Shaping a nanobody against the sugar isomerase QdtA

The target is a sugar 3,4-ketoisomerase QdtA cupin domain-containing protein from Flavobacteriaceae, possibly just one domain of it. Its site combines largely polar loops with strands that offer hydrophobic side chains.

Target sequence: MTSNMGLIKGNNFTDDRGTVHFVNDFSMESVVRLYEISPKDTSIIRAWQAHKEECKWFYCTKGSFKVNVVKIDDFESPSEDLTVNSFELNASHPEVLFIPGGYANGFKAISENSKLMVFSNFGLDASKQDDYRYDTNKWIKNW

Starting nanobody (VHH): QVQLQESGGGLVQPGGSLRLSCAASGTTGGLANMGWYRQAPGKERELVASILSARLMYYAESVEGRFTISRDNVKNTLYLQMNSLKPEDTAMYYCRDMRSESWGQGTQVTVSS

Predicted starting complex, target first:
Amino acid sequence: MTSNMGLIKGNNFTDDRGTVHFVNDFSMESVVRLYEISPKDTSIIRAWQAHKEECKWFYCTKGSFKVNVVKIDDFESPSEDLTVNSFELNASHPEVLFIPGGYANGFKAISENSKLMVFSNFGLDASKQDDYRYDTNKWIKNW
Amino acid sequence: QVQLQESGGGLVQPGGSLRLSCAASGTTGGLANMGWYRQAPGKERELVASILSARLMYYAESVEGRFTISRDNVKNTLYLQMNSLKPEDTAMYYCRDMRSESWGQGTQVTVSS
């Protein structure tokens, strides 16, 4: 599948009242679900979750995250040597990471008290039926 | 209730073209988060193409460069333009509204070598 996986760049504007962080190129037309992840501490790794069809958008609202994504060749038995694409999401530099269907994702907070907003085009029931999990150490040995 | 009706299927020779249509009613929020699936005999239903926004489409590798998904929000109709058809494209093609998780009844495409 042709993929638009990657960062949707945003910006910010600051005046006497504070700062507005925005990502105006993030189209939300297909979004039907959101949730927020607040890791207990920076040692917590959430990996690997993959979807054949569900698309997700990651946006860091506080702190920062290292996010790794892997294009899956075979969902039943993925290769061990797949390319890992790494991103840093930082609340100070607004960006949305788009992860289309066909990818696995994993992430870890870089700073304490980080918050990651996740948007999805699938409702909860559809998402559960399109949920694939692989061992945390499959493609990265030292998070 | 969302209702989806596919049309435009048929018999075509290899290398030929077809355009499928999906007339939608009862949808909320327009024709975003919709897709075309296909199911060949004895196989599982697979996603062929989806449209997430005016500028964001997703295609299976098997059809990339040959198929184009599009929409007409005035007619409330989703399209799949299928070019350079191959025998392995033979399947029942279904329209899906992912927001409501509704399916159409399907339209048969047969590519005869």
């Amino acid at each position: 599948m042709t993929s638009n996986m990657g960062l949707i760049k945003g910006n910010n504007f600051t005046d006497d009242r504070g700062t507005v962080h925005f990502v105006n190129d993030f189209s939300m037309e297909s979004v039907v679900r959101l949730y927020e992840i607040s890791p207990k501490d920076t040692s917590i790794i959430r990996a690997w979750q993959a979807h054949k069809e569900e698309c997700k958008w990651f946006y860091c609202t506080k702190g920062s995250f290292k996010v790794n994504v892997v294009k899956i060749d075979d969902f039943e038995s993925p290769s061990e040597d797949l390319t890992v694409n790494s991103f840093e999401l930082n609340a100070s530099h607004p960006e949305v990471l788009f992860i289309p269907g066909g990818y696995a994702n994993g992430f870890k907070a870089i700073s304490e008290n980080s918050k990651l907003m996740v948007f999805s085009n699938f409702g909860l029931d559809a998402s559960k039926q399109d949920d694939y999990r692989y061992d945390t150490n499959k493609w990265i040995k030292n998070w | 209730q969302v209702q989806l009706q596919e049309s435009g299927g048929g018999l075509v020779q290899p290398g030929g073209s077809l355009r499928l249509s999906c007339a939608a009613s009862g949808t909320t929020g327009g024709l975003a988060n919709m897709g075309w699936y296909r199911q060949a005999p004895g196989k599982e239903r697979e996603l062929v193409a989806s449209i997430l926004s005016a500028r964001l489409m997703y295609y299976a590798e098997s059809v990339e460069g040959r198929f184009t998904i599009s929409r007409d929000n005035v007619k409330n109709t989703l399209y799949l333009q299928m070019n350079s058809l191959k025998p392995e494209d033979t399947a029942m093609y279904y329209c899906r509204d992912m927001r409501s998780e509704s399916w159409g009844q399907g339209t048969q495409v047969t590519v005869s070598s």

Numbering is sequential along each chain, with no antibody scheme. At the start, the binder's CDR1 loop meets target Glu29, Ser30 and Asn121, CDR2 covers the target's N-terminus and Phe98, and CDR3 reaches target Val32 and Phe122.

Every complex here is a model, and every outcome a prediction rather than a measurement. Each trial alters the incumbent, the best design so far, and only improvements carry forward.

Problem: What does Y58S do in CDR2?

Solution: The modelled interface improves, giving a new incumbent. Tyrosine rests against target Met1, whereas serine only grazes Met1 and Thr2, so the contacts do not explain the gain.

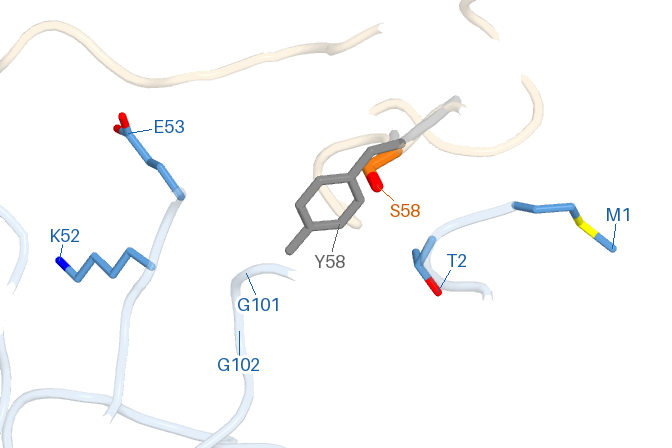
Y58S near target Met1 and Thr2, with the old side chain gray, the new one orange and target residues blue. In every panel, a dashed line is a polar contact in that particular model; the text follows the consensus of the predictions, so the two can differ.

Problem: How does L52R/S53N fare in CDR2?

Solution: It is predicted to bind far worse and has no reliable placement. Binder Leu52 nestles against target Cys55, Trp57 and Phe98, a greasy patch that probably suits charged arginine poorly, though S53N may contribute.

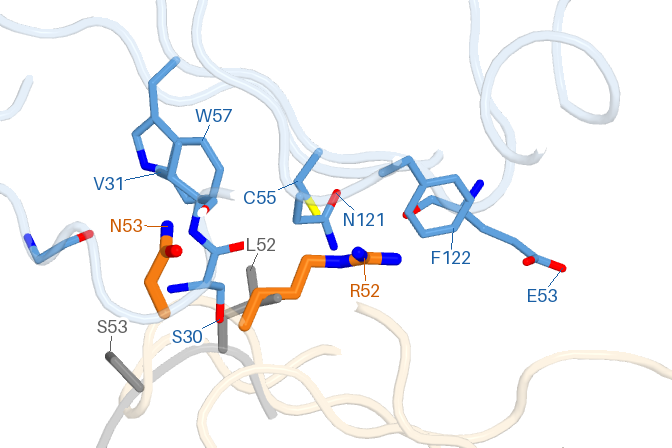
L52R/S53N laid onto the earlier pose, near target Ser30, Cys55 and Trp57.

Problem: What about L52I/S58I in the same loop?

Solution: The pair is predicted to bind more tightly and is kept. Binder Ile52 retains a backbone hydrogen bond to target Ser30 and packing with Trp57, while binder Ile58 reaches target Phe98. Hydrophobic matching may help, but neither replacement is tested alone.

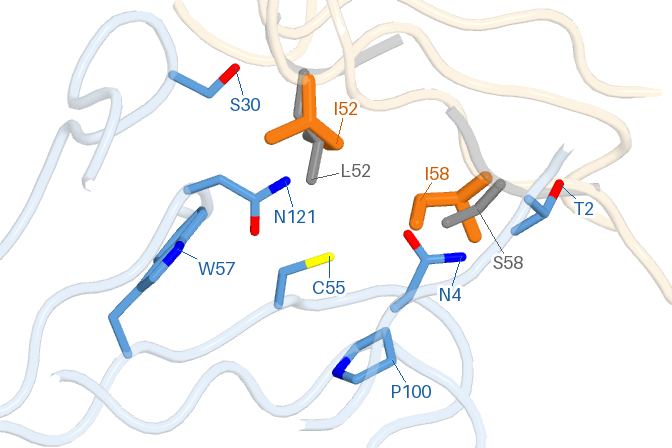
L52I/S58I with target Asn4, Ser30 and Trp57.

Problem: What follows from N33L/M57L, spanning CDR1 and CDR2?

Solution: The modelled interface deteriorates sharply, leaving the pose uncertain. Binder Asn33 hydrogen-bonds to target Ser30 and Asn121, which leucine's side chain cannot do. That seems a likelier cause than replacing the binder's peripheral Met57.

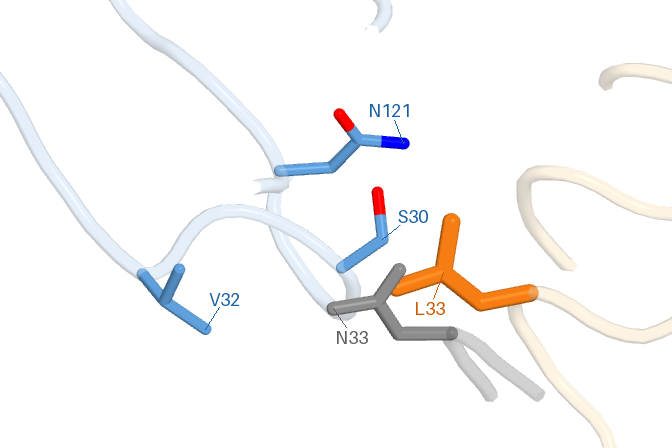
N33L with target Ser30, Val32 and Asn121.

Problem: How does N33G/R99P, in CDR1 and CDR3, turn out?

Solution: Predicted binding is much weaker. Glycine gives up the asparagine's hydrogen bonds. Proline still leans on target Val32 but loses arginine's bond to the target Glu29 backbone. Either loss could matter.

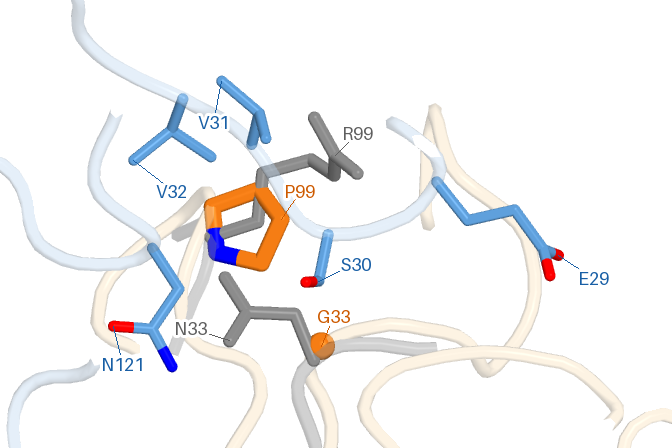
N33G/R99P with target Glu29, Ser30, Val32 and Asn121.

Problem: What happens with M57K/I58N in CDR2?

Solution: It is predicted to be strongly deleterious. Position 57 remains marginal, while polar asparagine abandons target Phe98. Binder Asn33 and Ile52 also lose backbone bonds to target Ser30, suggesting a wider shift.

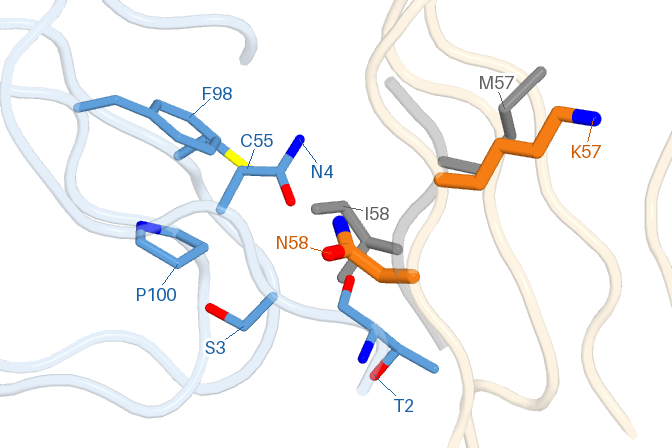
M57K/I58N with target Thr2, Phe98 and Pro100.

Problem: And Y59F/R99Y, in CDR2 and CDR3?

Solution: This variant is predicted to bind far more weakly. Position 59 only brushes the target either way. Binder Tyr99 keeps contact with target Val32 but, like proline, lacks the bond to target Glu29, a plausible cost.

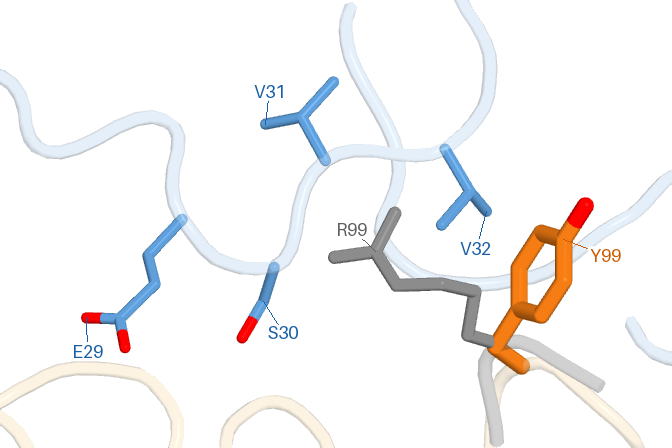
R99Y with target Glu29 and Val32.

Problem: What comes of A32I/E101G, in CDR1 and CDR3?

Solution: The modelled interface deteriorates badly. Isoleucine adds packing against target Ser30, but neighbouring binder Asn33 loses part of its hold on target Ser30 and Asn121, perhaps through crowding. Binder Glu101 has little contact to lose.

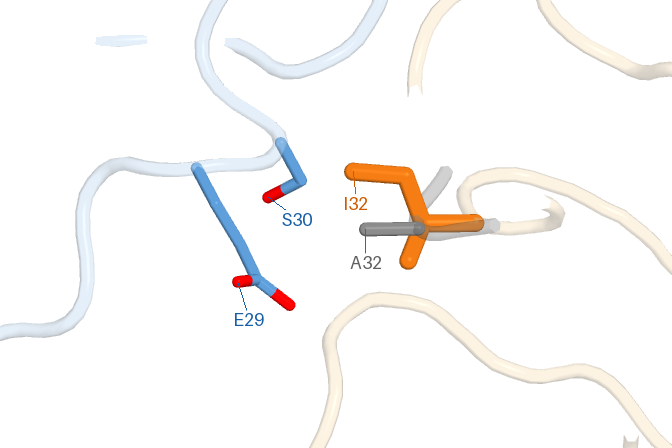
A32I with target Glu29 and Ser30.

Problem: How does CDR2 respond to I51L/S53A?

Solution: Predicted binding is far worse, with no dependable pose. Binder Ile51 merely skims target Ser30, and binder Ser53 skims target Ser27 and Glu29. Such light contacts explain little; loop shape may be involved.

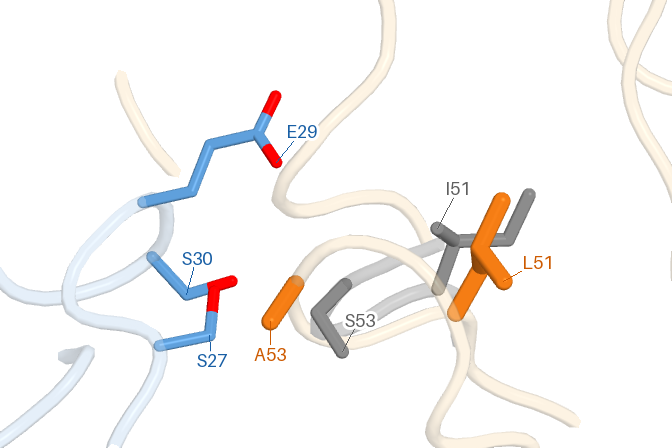
I51L/S53A with target Ser27, Glu29 and Ser30.

Problem: What does I51G/Y59L do there?

Solution: The pair is predicted to be highly deleterious, and its placement is unresolved. Both original residues hardly meet the target, so glycine may be removing internal support for CDR2.

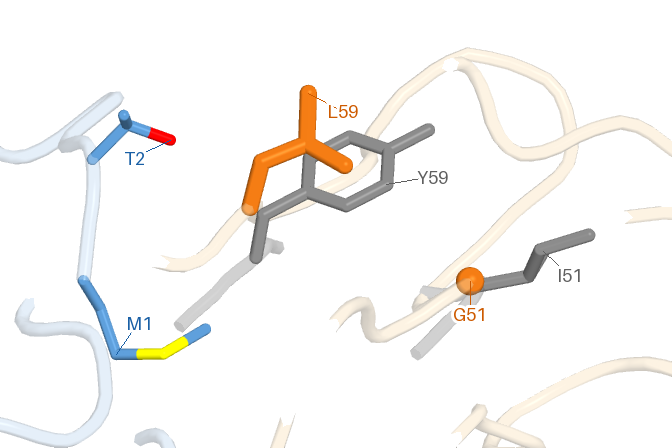
I51G/Y59L with target Met1 and Thr2.

Problem: Where does A32G/M57W, in CDR1 and CDR2, lead?

Solution: It is predicted to bind much worse, without a trustworthy pose. Glycine removes the methyl group beside target Glu29, and tryptophan adds bulk near target Thr2 and Asn4. Either could be responsible.

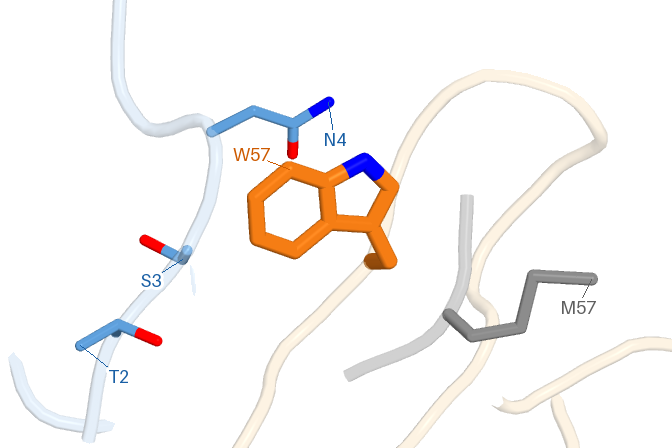
M57W with target Thr2, Ser3 and Asn4.

Problem: What is the effect of L56S alone in CDR2?

Solution: It is predicted to be roughly neutral, so the incumbent stays. Packing against target Asn4 and Phe98 fades, and binder Ile58 also loses target Phe98. Those contacts appear dispensable here.

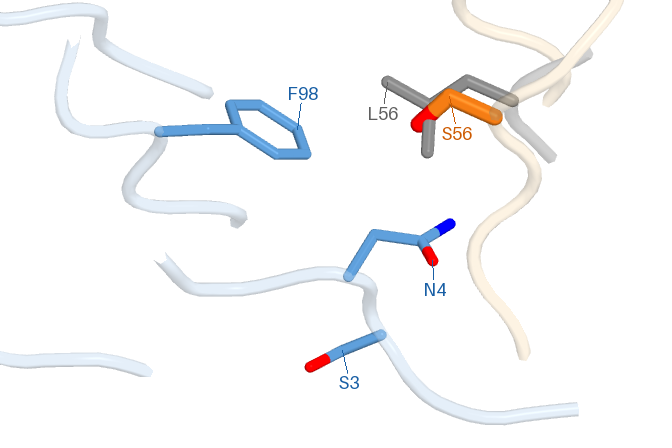
L56S with target Asn4 and Phe98.

Problem: How does S50T/I58L fare in CDR2?

Solution: It is predicted to bind better and becomes the incumbent. Binder Thr50 gains a faint contact with target Met1, while binder Leu58 engages target Asn4 as well as Phe98. Leucine's different branching may fit better, though threonine could share the credit.

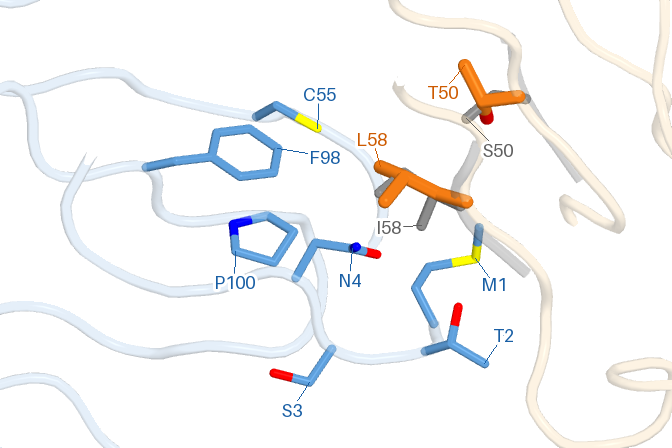
S50T/I58L with target Met1, Asn4 and Phe98.

Problem: What about the adjacent CDR2 replacements L58S/Y59P?

Solution: The modelled interface deteriorates severely, and both positions disengage. In this incumbent, binder Tyr59 pairs backbone to backbone with target Thr2. Proline lacks an amide hydrogen and may break that pairing, while serine sheds leucine's packing.

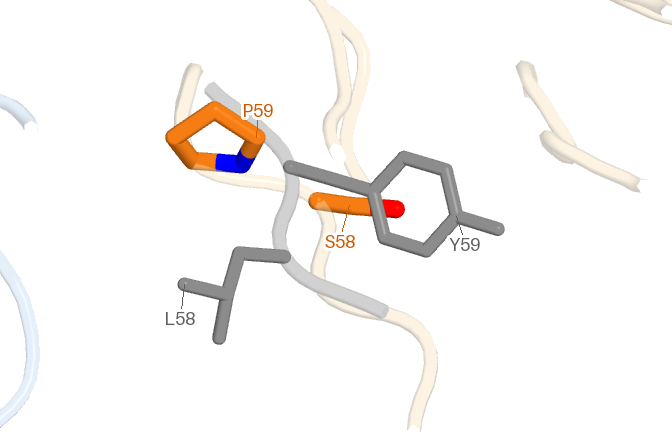
L58S/Y59P, with the old binder laid onto the new pose and no target residue close enough to draw.

Problem: What does T50N/L56I change in CDR2?

Solution: Predicted binding is about the same, and neither replacement is kept. Asparagine loses the faint touch on target Met1, while isoleucine preserves packing with target Asn4 and Phe98. Binder Leu58 trades target Phe98 for Pro100, and binder Ile52 gains target Cys55, so the changes may balance.

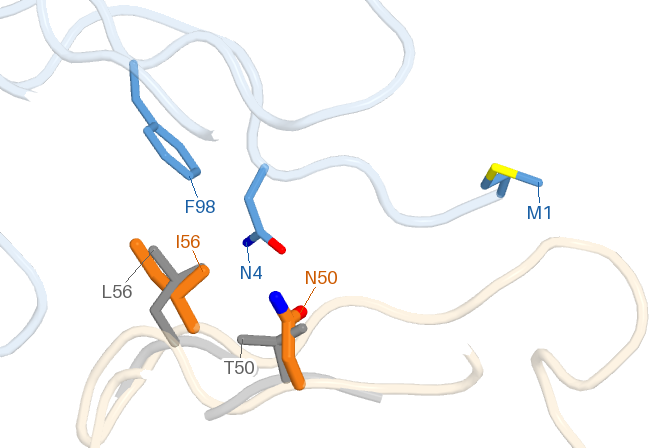
T50N/L56I with target Met1, Asn4 and Phe98.

Problem: How does N33G/L56P, in CDR1 and CDR2, perform?

Solution: It is predicted to bind far more weakly. Proline maintains contact with target Asn4 and Phe98, although binder Leu58 loses the latter. Glycine again erases the bonds to target Ser30 and Asn121, the likelier cause.

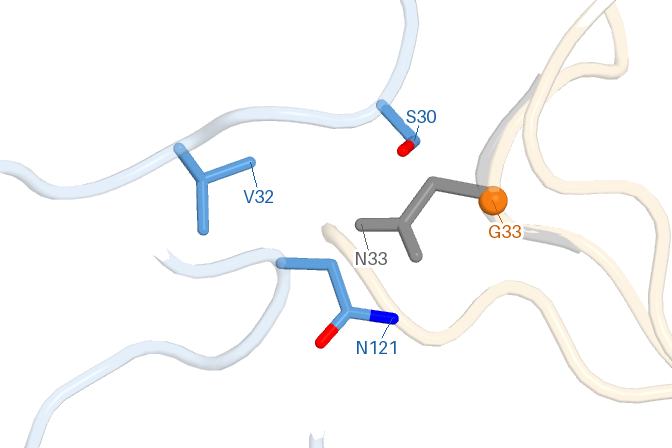
N33G with target Ser30, Val32 and Asn121.

Problem: What does Y59L do by itself in CDR2?

Solution: The replacement is predicted to be neutral and is not adopted. Backbone bonding to target Thr2 survives, suggesting that the aromatic ring is unnecessary. This also casts suspicion on I51G in the earlier pair, albeit in a different incumbent.

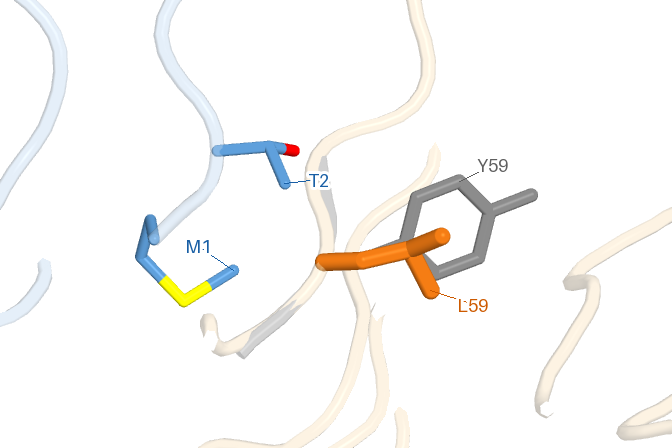
Y59L with target Met1 and Thr2.

Problem: What happens with E101S in CDR3?

Solution: The modelled interface holds steady, and the incumbent remains. Glutamate only grazes target Gly123 and Ala126, and serine grazes Ala126, so the charge seems to matter little.

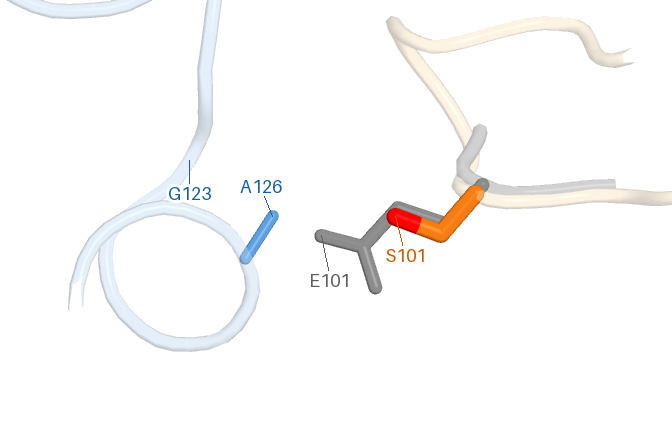
E101S with target Gly123 and Ala126.

The best design overall carries S50T/L52I/Y58L. It is predicted to bind far better than the start, with a confidently modelled interface.

Final sequence: QVQLQESGGGLVQPGGSLRLSCAASGTTGGLANMGWYRQAPGKERELVATIISARLMLYAESVEGRFTISRDNVKNTLYLQMNSLKPEDTAMYYCRDMRSESWGQGTQVTVSS

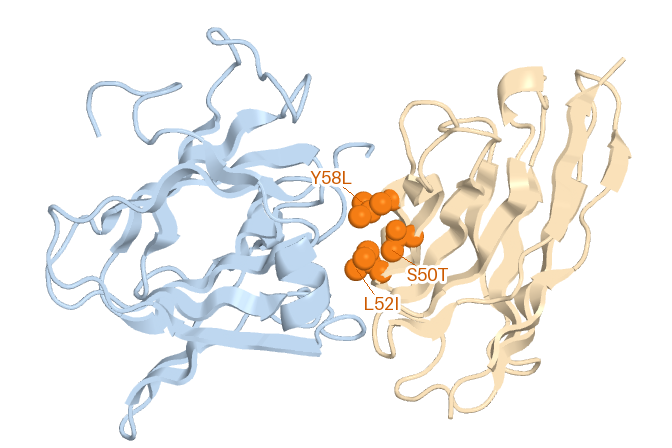
The final complex, with the target pale blue, the binder pale orange and side chains that differ from the start as orange spheres.

For this target, the predictions favor a polar anchor beside moderately sized hydrophobic side chains. Binder Asn33 supplies hydrogen bonds to target Ser30 and Asn121, with a small alanine next to it at position 32. Binder Arg99 bonds to the backbone of target Glu29. In CDR2, the favored combination sets Ile52 against target Trp57 and Leu58 against target Asn4 and Phe98, accompanied by binder Thr50. Position 59 appears to need a backbone that can pair with target Thr2, and tyrosine or leucine will do.

The framework adds contacts that no trial tests directly: binder Tyr37 hydrogen-bonds to target Glu53, and binder Glu61 and Arg71 form salt bridges with target Lys71 and Glu29, respectively. Binder positions 56 and 101 each accept serine with little predicted effect.

The predictions argue against replacing binder Asn33, Ile51 or Arg99, resizing Ala32, or placing arginine at 52 or proline at 59. Each of these warnings comes from paired replacements, so the blame on any one residue remains an inference.